The target was the bacterial ATP-dependent Clp protease adapter protein ClpS.

Target sequence: MSSCTSCEVKDQTNTAQLPEWGKRYKVILLNDDVTTMDFVVMILLDVFLKSFDDAVELMFQIHYEGMGIAGVYVKEIAEAKQEQVRQLAAAAGFPLRCTLMQE

Starting nanobody (numbered sequentially, not by an antibody scheme): QVQLVESGGGLVQAGGSLRLSCAVSGRISSLDIRGWFRQAPGKEREFVATIIWITGFALYADSVKGRFTISRDTAKNMVFLQMNSLKIEDTALYYCAVTEFRPNSGGRVRRAKDYWGQGTQVTVSS

All structures and changes in binding described here were computed, not measured.

The first design combined F57E in CDR2 with F101L in CDR3, and its predicted association with ClpS was strongly disfavored relative to the starting nanobody. Binder Phe57 had rested against target Asp38, Met42 and Phe52, and Phe101 against target Val56, Glu57 and Phe60. The variant could not be placed reliably. A carboxylate beside Asp38 was a plausible problem, though neither substitution was tested alone. The starting nanobody remained the parent sequence, meaning the best so far and the basis for the next design.

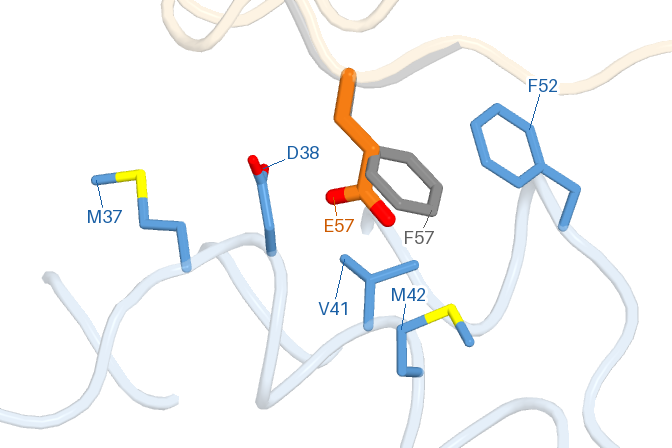
F57E laid onto the parent's pose near target Asp38, Met42 and Phe52, with the old side chain gray, the new one orange and target residues blue. The close-ups each come from a single predicted structure, whose polar contacts are dashed; the description keeps to bonds found in a majority of the models.

Applied to the parent sequence, T55W in CDR2 was predicted to be highly detrimental to binding. Thr55 had touched target Met37 and hydrogen-bonded to Asp38, and with tryptophan no dependable complex emerged. The indole was probably too bulky for a site suited to a small hydroxyl-bearing side chain.

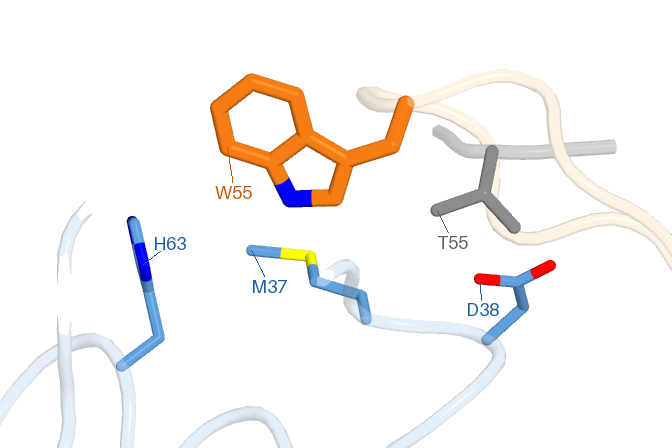
T55W beside target Met37, Asp38 and His63.

V109Q with R110E, both in CDR3, was a loss for predicted binding. Gln109 lay against target Phe60 and Gln61 but lacked valine's backbone hydrogen bonds to Gln61 and Glu65, and binder Arg108 lost contact with Glu65. Position 110 only grazed the target either way, although a glutamate near target Glu57 may have added repulsion.

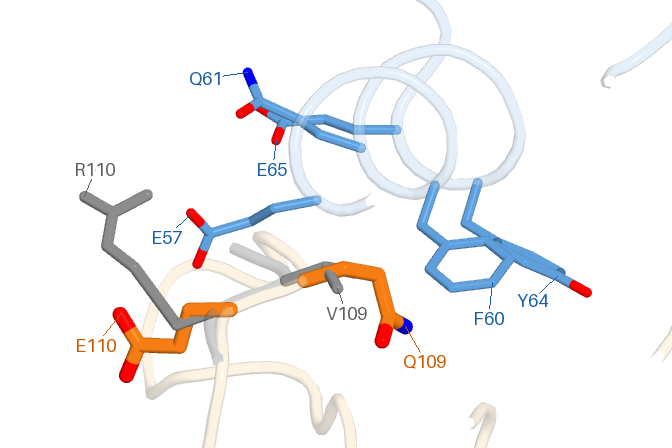
V109Q and R110E with target Glu57, Phe60, Gln61 and Glu65.

When the binder carried L31R in CDR1 along with F101A, its expected affinity fell sharply. Leu31 had contacted target Phe60 and Tyr64, and Phe101 had also leaned on Phe60. No trustworthy pose was found, perhaps because both substitutions took nonpolar cover from the same aromatic patch.

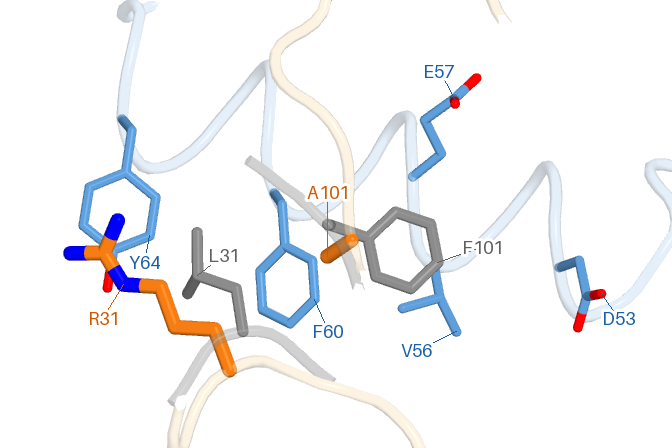
L31R and F101A laid onto the parent's pose near target Val56, Glu57, Phe60 and Tyr64.

With L31M and the CDR2 substitution L59R, modelled recognition of the target continued essentially unaltered, and the parent sequence was kept. Met31 held on to target Phe60 but left Tyr64, which binder Pro103 and Val109 picked up. Arg59 lay against target Phe52 as leucine had, presumably through its aliphatic stem.

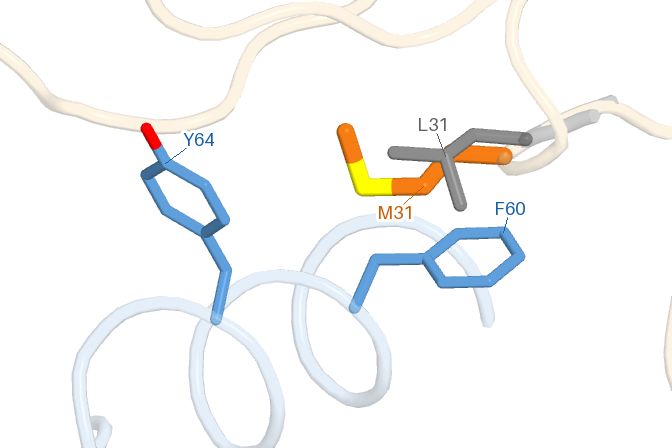
L31M next to target Phe60 and Tyr64.

For the binder carrying V109I, predicted association was favored over the parent sequence. Ile109 kept the contact with target Phe60 and the backbone hydrogen bonds to Gln61 and Glu65, while adding packing against Gln61 and Tyr64. Binder Arg108 traded its Gln61 contact for a salt bridge to Glu65. The extra carbon likely filled spare room while preserving the β-branched shape. This design became the parent sequence.

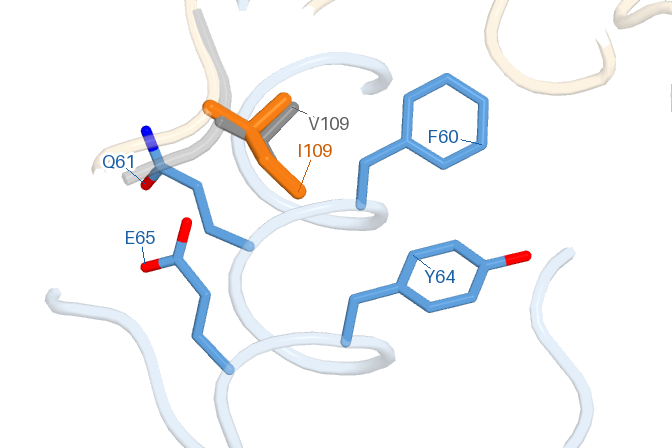
V109I among target Phe60, Gln61, Tyr64 and Glu65.

Applied to that new parent, T50Y in CDR2 with R110N was predicted to be very harmful to binding. Tyr50 kept threonine's contact with target Phe52 and added a hydrogen bond to Asp53, but binder Phe57 came off Phe52. Asn110, like the arginine, only brushed the target. The tyrosine may have crowded Phe57, costing more than its hydrogen bond returned.

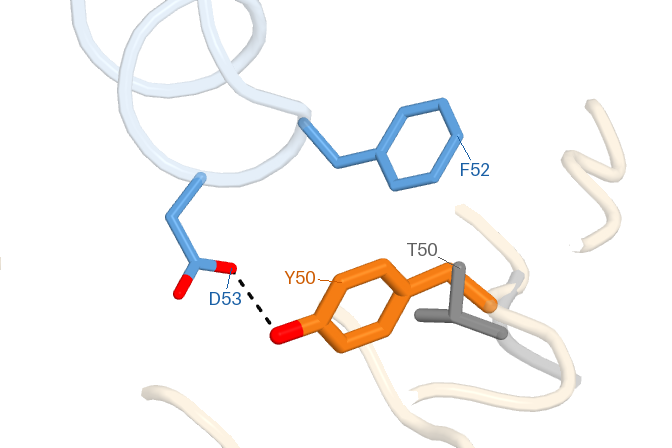
T50Y with target Phe52 and Asp53.

The combination of T55I, L59S and F101P was a large loss for computed binding. It gave no reliable pose, so only the old contacts offered clues. Isoleucine lacked the hydroxyl for bonding to target Asp38, serine offered little surface to Phe52, and proline removed the ring that had covered Val56, Glu57 and Phe60. Any of these could have contributed.

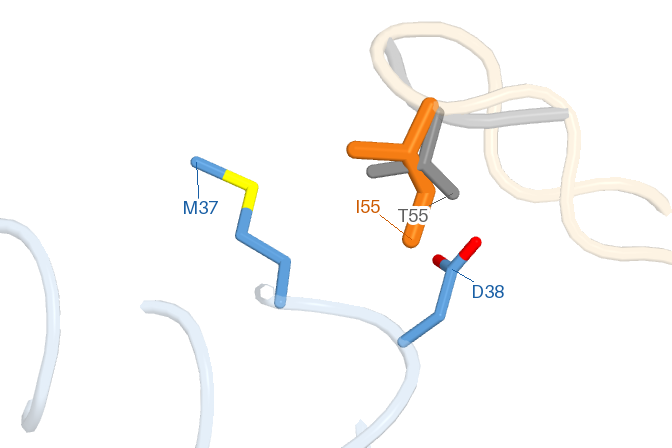
T55I laid onto the parent's pose beside target Met37 and Asp38.

When the binder carried L31M, L59I and the CDR3 substitution P103R, its predicted affinity rose. Met31 still met target Phe60 and Tyr64, and Ile59 still met Phe52. Where Pro103 had made no lasting contact, Arg103 formed a salt bridge with target Glu65. Binder Arg108 lost its own bridge to Glu65 and Ile109 its backbone bond there, while Arg110 gained a bridge to target Glu57. Better charge pairing was a reasonable explanation, although no substitution was isolated. All three were carried forward.

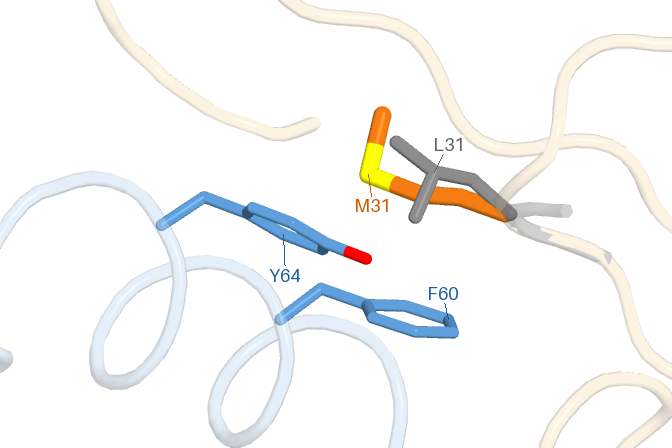
L31M against target Phe60 and Tyr64.

Once F57M, I109L and the CDR3 substitution R111I were made, modelled recognition deteriorated badly. In the parent sequence, Arg111 had formed a salt bridge with target Asp53 and a backbone hydrogen bond to Glu57. The variant had no convincing binding mode, possibly because it gave up that charge, the ring at 57 and the β-branch at 109 together.

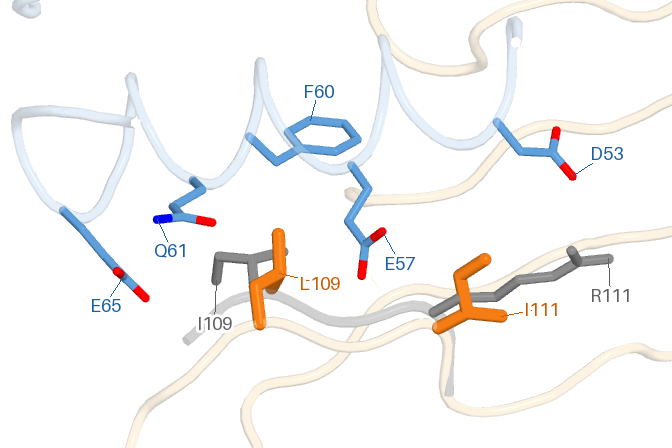
I109L and R111I with target Asp53, Glu57, Phe60 and Gln61.

For the design with T50A, F57L and I109R, computed association was disfavored relative to the parent sequence. Ala50 still touched target Phe52, but Leu57 reached Asp38 and Val41 while missing Met42 and Phe52. Arg109 made no persistent contact where isoleucine had met Phe60, Gln61 and Glu65, and binder Arg110 and Arg111 lost their salt bridges. Positive charge near an acidic surface was evidently not enough by itself.

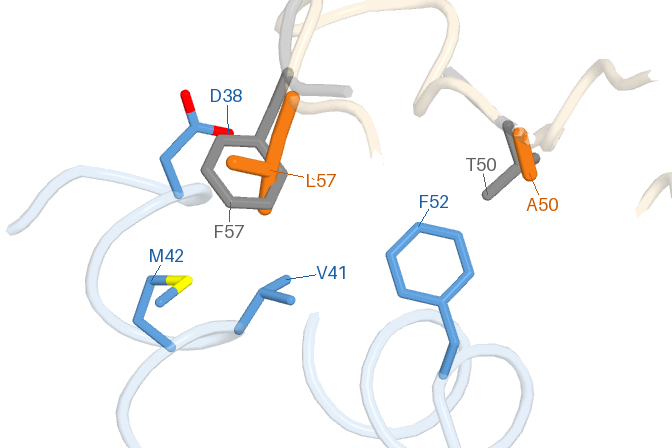
F57L and T50A near target Asp38, Val41, Met42 and Phe52.

I33V in CDR1 together with F57L was a predicted loss for binding. Val33 retained isoleucine's contacts with target Phe52 and Val56, whereas Leu57 again exchanged Met42 and Phe52 for Val41. That suggested leucine could not span the patch as phenylalanine did, though the smaller residue at 33 may also have cost something.

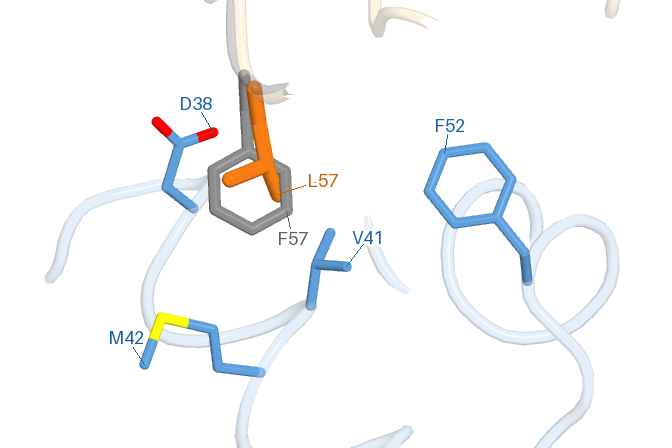
F57L with target Asp38, Val41, Met42 and Phe52.

When the binder carried the reversions M31L, I59L and I109V, its expected affinity fell. Both leucines kept the same partners, and Val109 contacted target Phe60, Gln61 and Tyr64 and regained the backbone bond to Glu65. However, binder Arg103 shifted its packing from Glu65 to Tyr64, and Arg110 lost its bridge to Glu57. Since only P103R remained, the reverted positions mattered as a group, consistent with the earlier result for V109I.

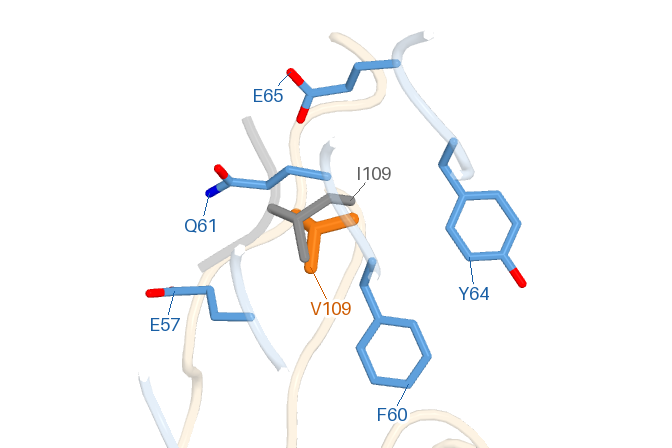
I109V among target Phe60, Gln61, Tyr64 and Glu65.

On making F101G alone, predicted recognition deteriorated severely. Glycine left no side chain to cover target Val56, Glu57 and Phe60, and the complex could not be modelled with confidence. Lost packing and a floppier CDR3 were both plausible causes.

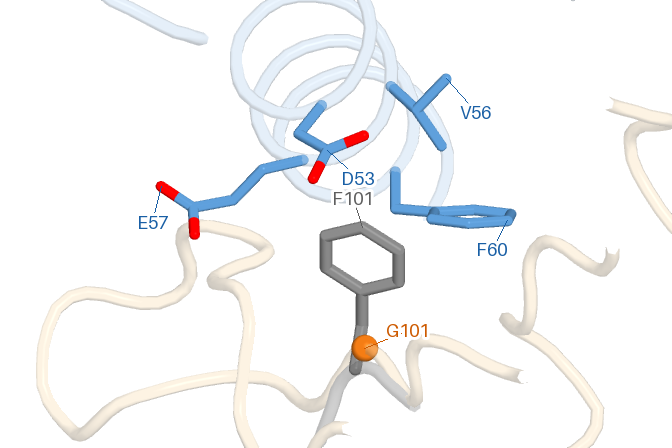
F101G laid onto the parent's pose by target Val56, Glu57 and Phe60.

With I54M and T55K in CDR2 and G107V in CDR3, modelled association was strongly disfavored relative to the parent sequence. Positions 54 and 107 had been marginal, and now Met54 touched target Tyr64 and Val107 made a backbone hydrogen bond to Gln61. But Lys55 kept only Met37, losing the hydrogen bond to Asp38 despite its complementary charge. Binder Ile52 also moved from Phe52 and Val56 to Phe60, and Phe57 left Met42, suggesting that CDR2 had been unseated.

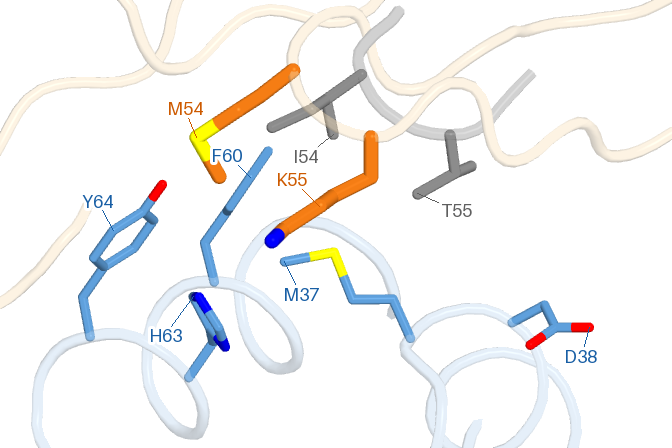
T55K and I54M near target Met37, Asp38, Phe60 and Tyr64.

Applied together, I54V, F101V and the CDR3 substitution R108N were predicted to be detrimental to binding. Val54 gained contact with target Phe60, and position 108 stayed peripheral. Val101 reached Phe60 but no longer Val56 or Glu57, while binder Arg103 lost its packing on Glu65 and Arg110 its salt bridge. Valine was probably too short to replace the ring.

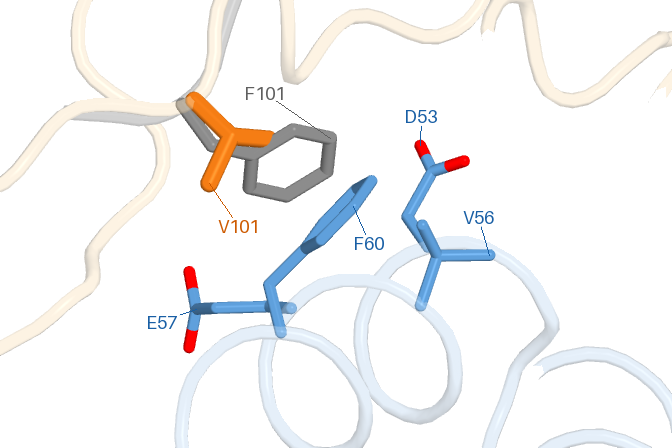
F101V with target Asp53, Val56, Glu57 and Phe60.

T50R with G107R was a gain for predicted binding. Arg50 preserved the contact with target Phe52 and added a salt bridge to Asp53, and binder Phe57 stayed on Phe52, unlike in the Tyr50 design. A flexible side chain may have fitted where a rigid ring did not. Arg107 made a backbone hydrogen bond to target Gln61 and lay against Glu65, which glycine had only skimmed, and binder Ile54 settled onto Phe60. The credit could not be divided, and both substitutions entered the parent sequence.

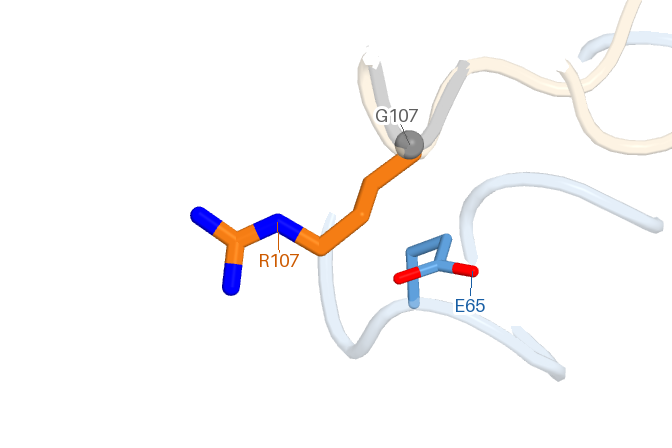
G107R beside target Glu65.

When the binder carried F57Y and R111S, its computed affinity dropped, and the parent sequence was retained. Tyr57 kept target Asp38 and Phe52 but lost Met42. Ser111 kept the backbone hydrogen bond to Glu57 but could not form the salt bridge to Asp53. Binder Arg50 also slipped off Phe52, and Ile109 off Phe60. Either substitution could have been responsible.

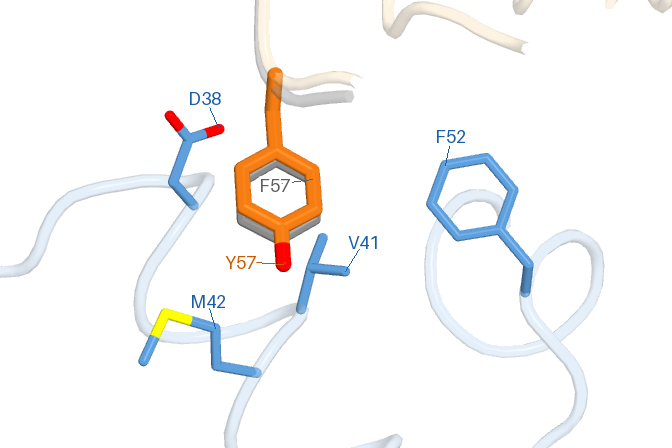
F57Y with target Asp38, Val41, Met42 and Phe52.

The best design overall carried L31M, T50R, L59I, P103R, G107R and V109I. It was predicted to bind far better than the starting nanobody, with a confidently modelled interface.

Final sequence: QVQLVESGGGLVQAGGSLRLSCAVSGRISSMDIRGWFRQAPGKEREFVARIIWITGFAIYADSVKGRFTISRDTAKNMVFLQMNSLKIEDTALYYCAVTEFRRNSGRRIRRAKDYWGQGTQVTVSS

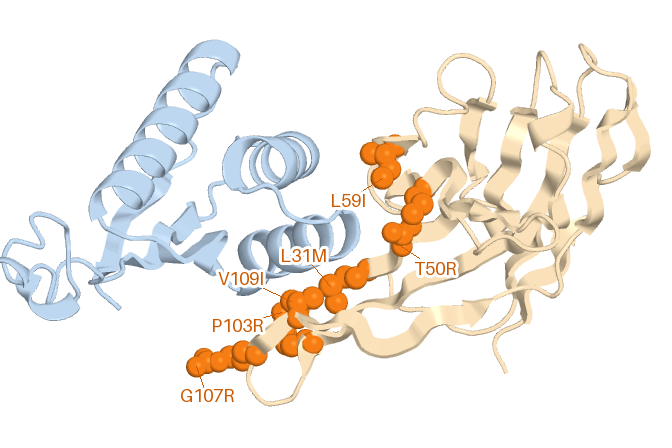
The final complex, with ClpS pale blue, the nanobody pale orange and the side chains that differ from the start as orange spheres.

For this target, the predictions favored a nonpolar core over ClpS Phe52, Val56 and Phe60. On the binder, that meant phenylalanine at 57 and 101, supported by Met31 and isoleucines at 33, 52, 54 and 59. Every design that replaced either phenylalanine fared worse, although 57 was never changed alone. They also favored a small hydrogen-bonding threonine at 55, facing target Asp38, and isoleucine at 109, against Phe60 and Gln61. Around that core they favored arginines within reach of the target's acids, at 50 and 111 for Asp53 and at 103 and 107 for Glu65. The things to avoid, judging mostly from combined substitutions, were shrinking the aromatic residues, enlarging 55, putting a ring at 50, placing polar or charged side chains at 57 or 109, and removing the charge at 111.